The target is nuclear transport factor 2.

Target sequence: MADFQSIAQQFVTFYYQTFDGNRAGLAPLYRDHSMLTFETSAIQGVAGIIEKLTSLPFQKVQHQVSTLDAQPSGEHGGILVLVTGALLVDEEKNPMNYTQTFQLMPDGAGSYFVLNDVFRLIYNA

Starting nanobody, numbered sequentially along the chain: EVQLVESGGGLVQPGRSLTLSCAASGFTIRIVYMGWYRQAPGKQRELVAAIFDRLLNYADSVKGRFTISRDNAKNSIYLQMNSLRPEDTALYYCARGSADEHKRGEFYWGQGTQVTVSS

Here is the predicted structure of the unmutated complex.
């Protein structure tokens, strides 16, 4: 079964295109019980999550995806997605490496929502 | 083989409407990222509208004027462009998100259809 892998790849494309272009447009992907951990900030609920994402100090941002892994999550059609890549912010010459994990869940209407979202910058060790 | 064929472009006067079509082959479009992008002369290609399943996203410059839609039976997406303005003049591309792990961050693109808004 490769449907979850294809769904994850297409979701990540939509997510980052929306994030990089109009990140307020991500609101329909989250629910009141969705959680975002962004670095050290843990936030629950659509309003808080969108406020966090739109308040980030990025005028221009571009996500580049280096790797993407996907696995079925749980027994109800969830998908666990792990992304690694590079983030280009504004006119900065040095990209910032990142990882992001999404847990996608069926929304009951033939689509998906993000139940859990964990974002971390990756520093060279 | 994935193919995307745009049609419906043309020369129109400001305030008029056009409908762009993108016929897809080599895949089924239901749970696939699809989008319309445009490139004006001397500018970079920019997102106009995107659809993933039932989720939609529009560029701020076209909200309320443009509508993306999907017809699964015809395996096609459309862009209804109302109240066209000269700044909408561009080459419009249909795009599909890539599932090819060797082409990270790359899209499948059509050849584009020209929309020119001029009096």
């Amino acid at each position: 079964m490769a449907d979850f892998q294809s769904i994850a790849q297409q979701f990540v494309t939509f997510y980052y295109q929306t994030f990089d272009g109009n990140r307020a447009g991500l609101a329909p992907l989250y629910r009141d019980h969705s959680m975002l951990t962004f670095e050290t900030s843990a936030i629950q609920g659509v309003a808080g999550i969108i406020e966090k994402l739109t308040s980030l100090p990025f005028q221009k941002v571009q996500h580049q995806v280096s790797t993407l892994d996907a696995q079925p999550s749980g027994e109800h059609g969830g998908i666990l997605v792990l992304v690694t890549g590079a983030l280009l912010v504004d006119e900065e010459k040095n990209p910032m490496n990142y990882t992001q994990t999404f847990q996608l869940m069926p929304d009951g209407a033939g689509s998906y929502f993000v139940l859990n979202d964990v974002f971390r910058l990756i520093y060279n060790a | 083989e994935v193919q995307l064929v745009e049609s419906g472009g043309g020369l129109v006067q400001p305030g008029r409407s056009l409908t762009l079509s993108c016929a897809a082959s080599g895949f089924t479009i239901r749970i696939v990222y699809m989008g319309w992008y445009r490139q004006a002369p001397g500018k970079q290609r920019e997102l106009v509208a995107a659809i993933f399943d039932r989720l939609l996203n529009y560029a701020d410059s076209v909200k309320g004027r443009f509508t993306i839609s999907r017809d699964n039976a015809k395996n096609s997406i459309y862009l209804q462009m109302n109240s066209l303005r000269p700044e909408d003049t561009a080459l419009y591309y249909c795009a599909r998100g890539s599932a090819d792990e060797h082409k990270r961050g790359e899209f499948y693109w059509g050849q584009g259809t020209q929309v020119t808004v001029s009096s």

All structures and binding changes described here come from computation, and none has been observed experimentally.

The first step pairs R54->W in the binder's CDR2 with R96->Y in CDR3, and the variant is a far poorer predicted binder than the start. R54 originally rests against target A109 and hydrogen-bonds to its backbone, while R96 only grazes target Q10. The double mutant cannot be placed reliably on the target, and this step alone cannot divide the blame. The starting design remains the current lead.

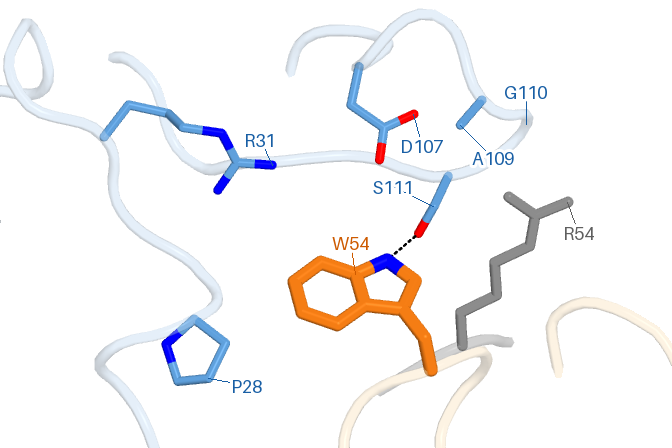
Binder R54->W near target A109, G110 and S111, with the old side chain in gray, the new one in orange and target residues in blue. Here and below, any dashes link polar atoms that lie close in one sampled model; a bond that most other predictions lack is treated as absent in the text.

The next step makes R54->V alone, which the calculation strongly disfavors. No dependable binding pose emerges. A short, branched valine cannot reproduce arginine's reach or side-chain hydrogen bonding, so losing the link to target A109 is a plausible cause, and may also have hurt the tryptophan variant. R54 stays.

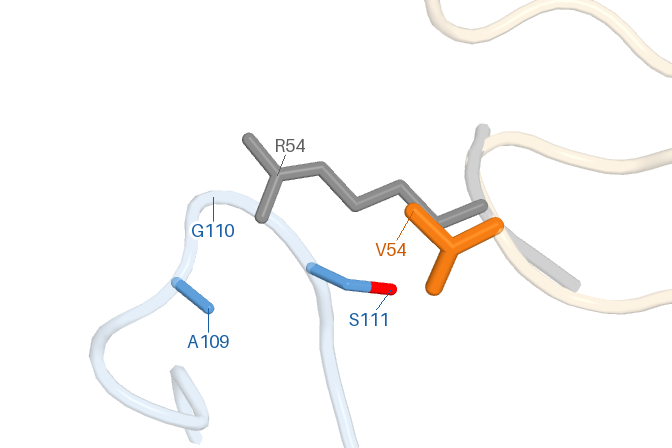
Binder R54->V beside target A109, G110 and S111.

In CDR3, R104->V is predicted to boost binding greatly. The arginine only skims target V65 and S66, whereas valine settles against target Q9, V65 and L68. This largely nonpolar patch probably suits a compact hydrocarbon side chain better than a long, charged one that is costly to remove from water. The variant becomes the current lead.

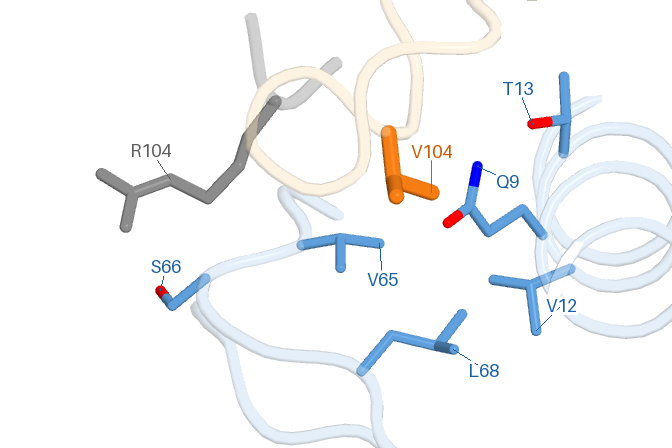
Binder R104->V with target Q9, V12, V65, S66 and L68.

F107->E, also in CDR3, underperforms the current lead in silico. The phenylalanine lies against T13 and Q17 on a target helix, but glutamate finds no lasting partner, and binder V104 loses touch with target L68. New contacts appear elsewhere, from binder L47, A50 and S98 to target Q17, F14 and Q9 respectively, but they apparently do not make up for the ring's packing. F107 is retained.

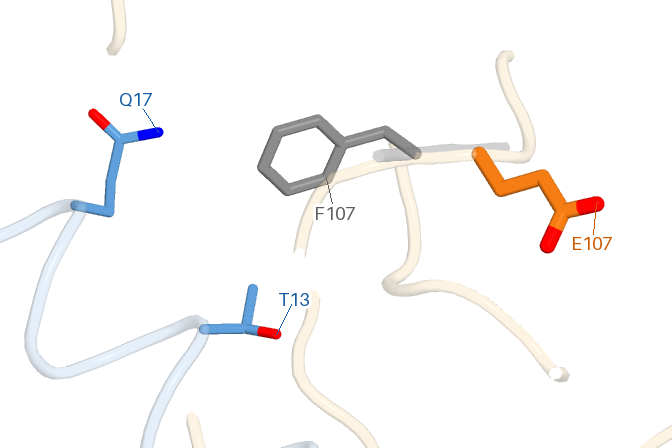
Binder F107->E next to target T13 and Q17.

Back in CDR2, L55->P is predicted to diminish binding sharply. Leucine makes hydrophobic contact with target F14 and L29, and the proline variant has no trustworthy pose. Proline reaches less far and constrains the backbone, so it could both remove that contact and distort the loop. The mutation is dropped.

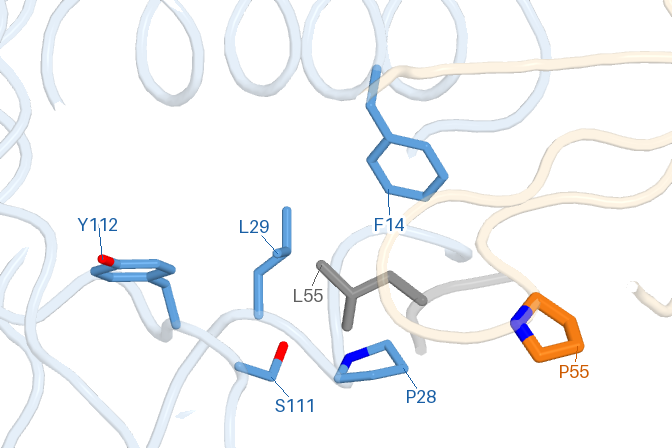
Binder L55->P, overlaid on the earlier design's pose, near target F14, P28 and L29.

R96->Q in CDR3 leaves predicted binding essentially unchanged. The arginine's faint contact with target Q10 gives way to a glutamine with no consistent contact. Meanwhile, binder I29 and G97 pick up interactions with target Q10, and binder R30 forms a salt bridge with target D3, all without net benefit. Position 96 appears to contribute little directly, and the current lead keeps its arginine.

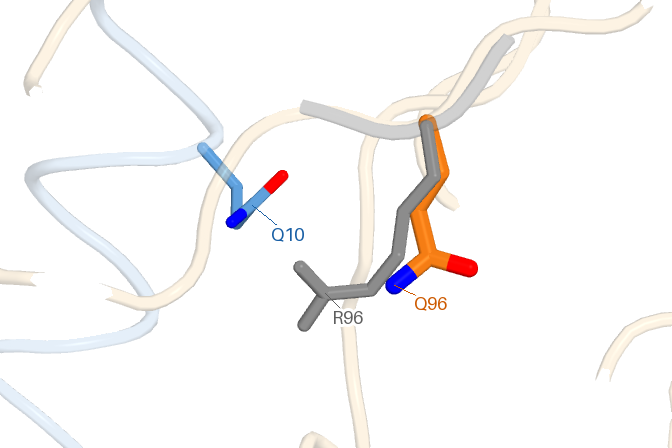
Binder R96->Q and target Q10.

With L56->I in CDR2, the design performs about as well in silico as the current lead. Both isomers merely brush target F14. Binder A50 gains contact with that same ring, but this makes no evident difference, and the mutation is not carried forward.

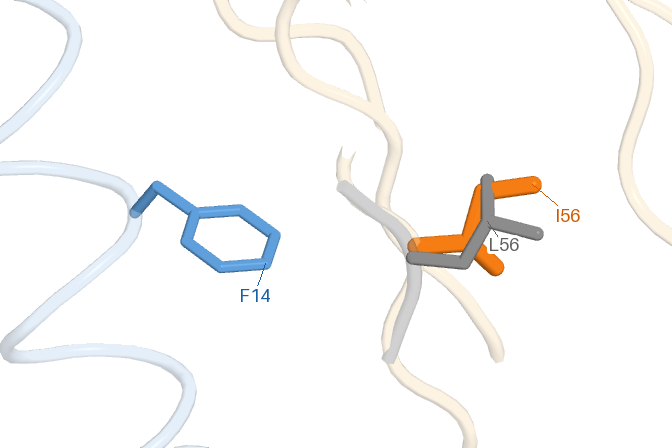
Binder L56->I beside target F14.

At the same position, L56->K is neutral in the calculation too. Lysine, like leucine, stays at the fringe of target F14. Since both a branched nonpolar side chain and a charged one are tolerated, position 56 probably lies outside the working part of the interface. L56 is left in place.

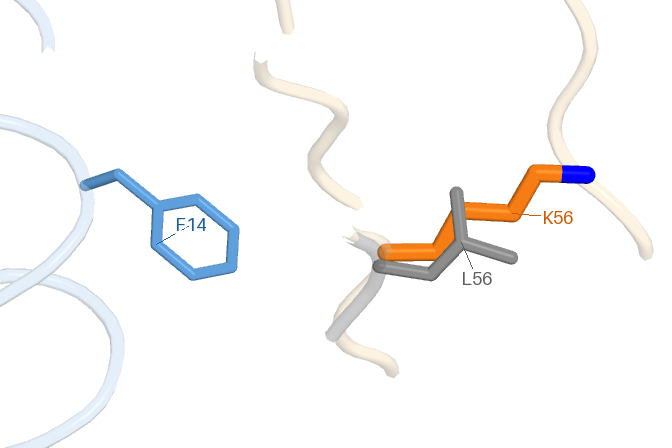
Binder L56->K beside target F14.

The following step, F52->R in CDR2, gives a much poorer predicted binder. F52 nestles against target Q10, F11 and F14, bringing its ring to an aromatic face of the helix. The arginine variant yields no reliable pose, plausibly because a charge is poorly accommodated among those rings. The current lead is unchanged.

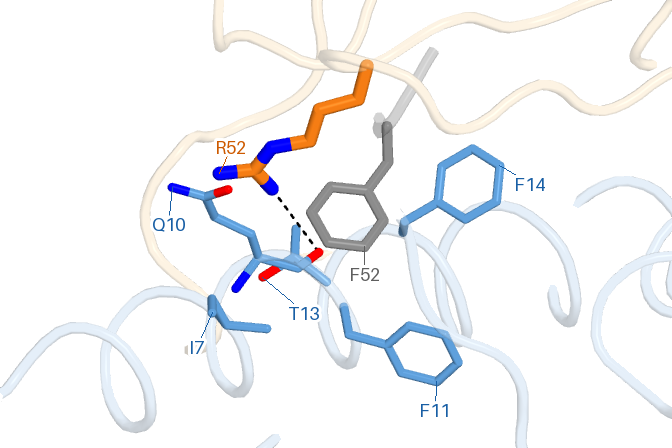
Binder F52->R with target Q10, F11 and F14.

The calculation heavily disfavors A50->L, another CDR2 mutation. Alanine hardly reaches target F14, while leucine presses against both F14 and Q17 of the target, and binder N57 loses its own contact with F14. The larger side chain may crowd its neighbors, although the contacts alone do not explain so large a penalty. Added contact at one position need not help the whole interface, and A50 is kept.

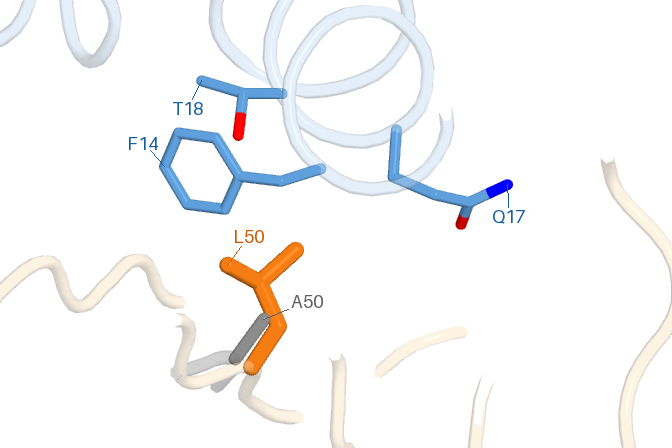
Binder A50->L near target F14, Q17 and T18.

In CDR1, V32->F outperforms the current lead in silico. Valine scarcely meets target Q10, whereas phenylalanine lies firmly against it. The broad ring probably spans a gap that valine leaves open, offering a flat surface to the glutamine side chain. This variant, carrying both F32 and V104, becomes the current lead.

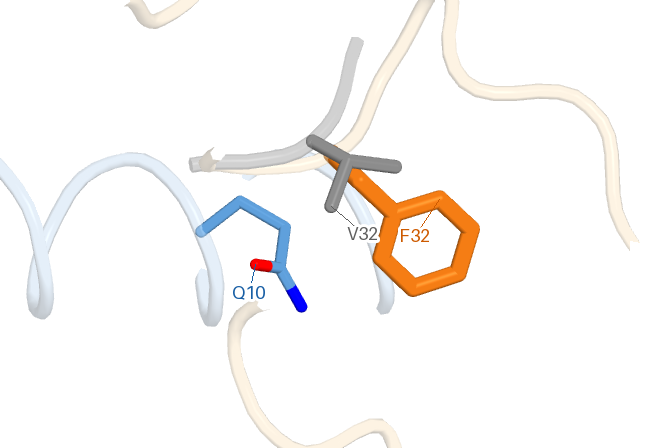
Binder V32->F next to target Q10.

Returning to CDR3, V104->E produces a far poorer predicted binder. Valine sits against target Q9, V65 and L68. Glutamate still touches V65 and hydrogen-bonds to Q9, but it gives up L68, and the backbone hydrogen bond from binder A99 to target Q9 disappears. Taken with the earlier arginine, this suggests that the patch prefers a small nonpolar group to a charge of either sign. V104 stays.

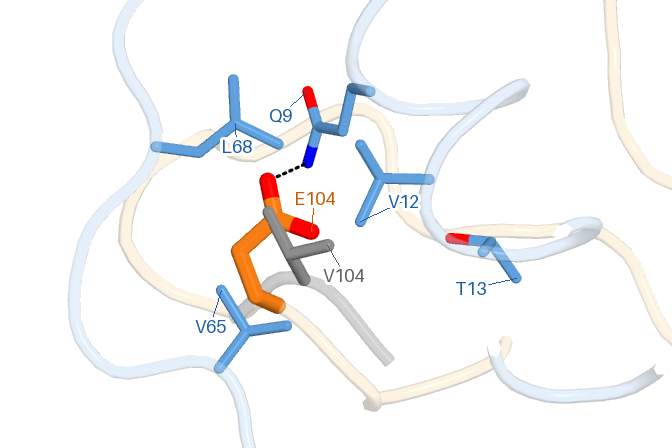
Binder V104->E with target Q9, V12, V65 and L68.

Made together in CDR2, F52->H and D53->P are predicted to diminish binding severely. In the current lead, F52 contacts target Q10, F11 and F14, and D53 hydrogen-bonds to target S111. No convincing pose is found for the variant. A smaller, more polar ring and a stiffened loop could each be responsible, but their effects cannot be separated here. Neither is adopted.

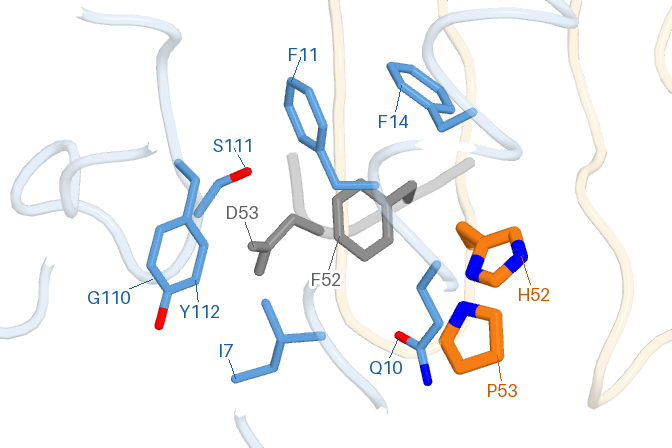
Binder F52->H and D53->P near target Q10, F11, F14 and S111.

Another CDR2 pair, D53->L and L55->H, yields a better predicted binder. At position 53, leucine gives up aspartate's hydrogen bond to target S111 but lies against both S111 and Y112. At position 55, histidine preserves leucine's contacts with target F14 and L29 while adding hydrogen bonds to target S111 and the Y112 backbone. Binder R54 also gains contact with target S111, and framework D60 hydrogen-bonds to target N22.

The two positions seem to trade roles, with 53 becoming nonpolar and 55 supplying the polar links to the target. Neither mutation is tested alone, so the credit belongs to the pair, and both enter the current lead.

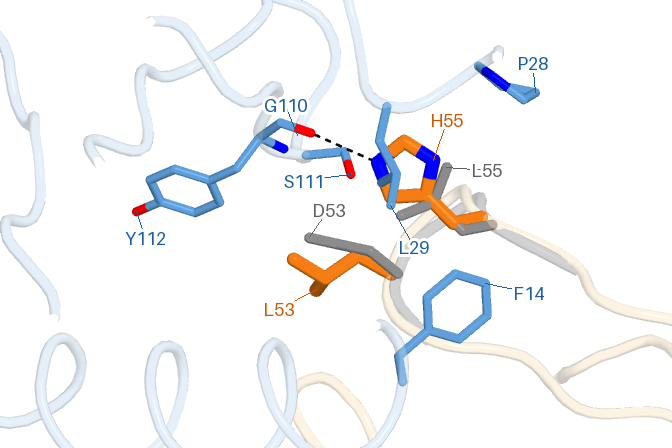
Binder D53->L and L55->H with target F14, L29, S111 and Y112.

R30->S in CDR1 makes no appreciable difference to predicted binding. Arginine has only a glancing contact with target D3, and serine has no persistent contact at all. Despite the opposite charges, that pairing appears to be worth little, as is common at a water-exposed edge. The current lead retains R30.

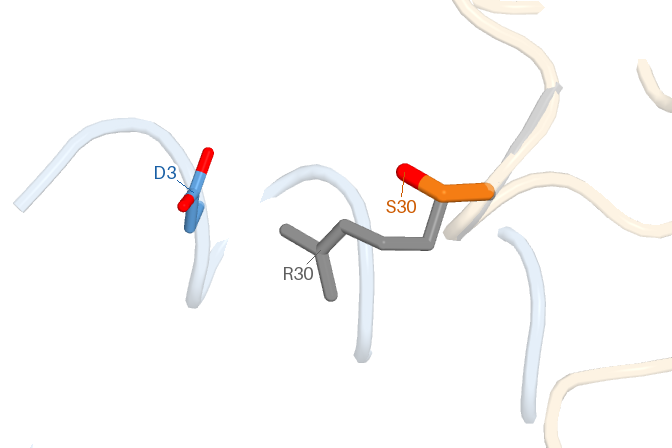
Binder R30->S and target D3.

In CDR2, F52->G underperforms by a wide margin in silico. Glycine removes the side chain that meets target Q10, F11 and F14, and the variant cannot be positioned with confidence. Every tested replacement of F52 comes with a large predicted loss, which points to the phenyl ring as an anchor. The mutation is set aside.

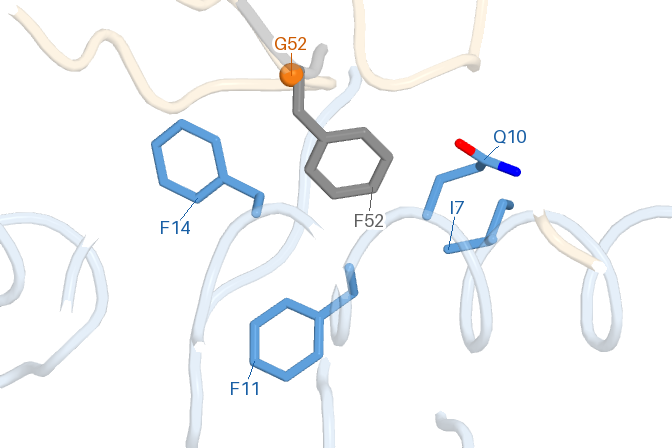
Binder F52->G, overlaid on the earlier design's pose, near target I7, Q10, F11 and F14.

The best design of the series combines V32->F, D53->L, L55->H and R104->V. It is a far better predicted binder than the start, and its interface is modelled with confidence.

Its sequence is: EVQLVESGGGLVQPGRSLTLSCAASGFTIRIFYMGWYRQAPGKQRELVAAIFLRHLNYADSVKGRFTISRDNAKNSIYLQMNSLRPEDTALYYCARGSADEHKVGEFYWGQGTQVTVSS

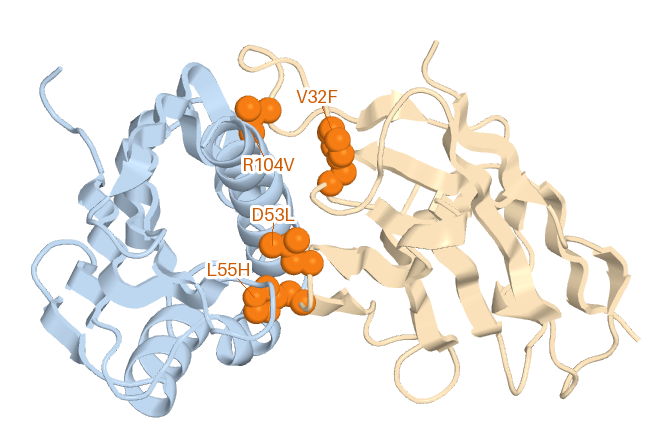
The whole final complex, with the target in pale blue, the binder in pale orange and side chains that differ from the start as orange spheres.

The predictions favor a binder that covers the target helix from Q9 to Q17 with aromatic side chains. Binder F52 meets target Q10, F11 and F14, binder F32 lies on Q10, and binder F107 covers T13 and Q17. The binder's Y33 and Y37 also engage this helix in the model, though no step tests them. Beside the helix, the target patch formed by Q9, V12, V65 and L68 is best served by a compact nonpolar residue, valine, at binder position 104.

Along target A109 to Y112, the calculation prefers a mix of packing and hydrogen bonding: arginine at binder position 54 to reach the target backbone, and leucine at 53 paired with histidine at 55. Binder positions 30, 56 and 96 tolerate the single mutations tried but gain nothing from them. The predictions argue against charge at 104, glutamate at 107, replacement of F52 or R54, and extra bulk at 50. Proline is disfavored at 55 and suspect at 53, where it is tested only alongside another mutation.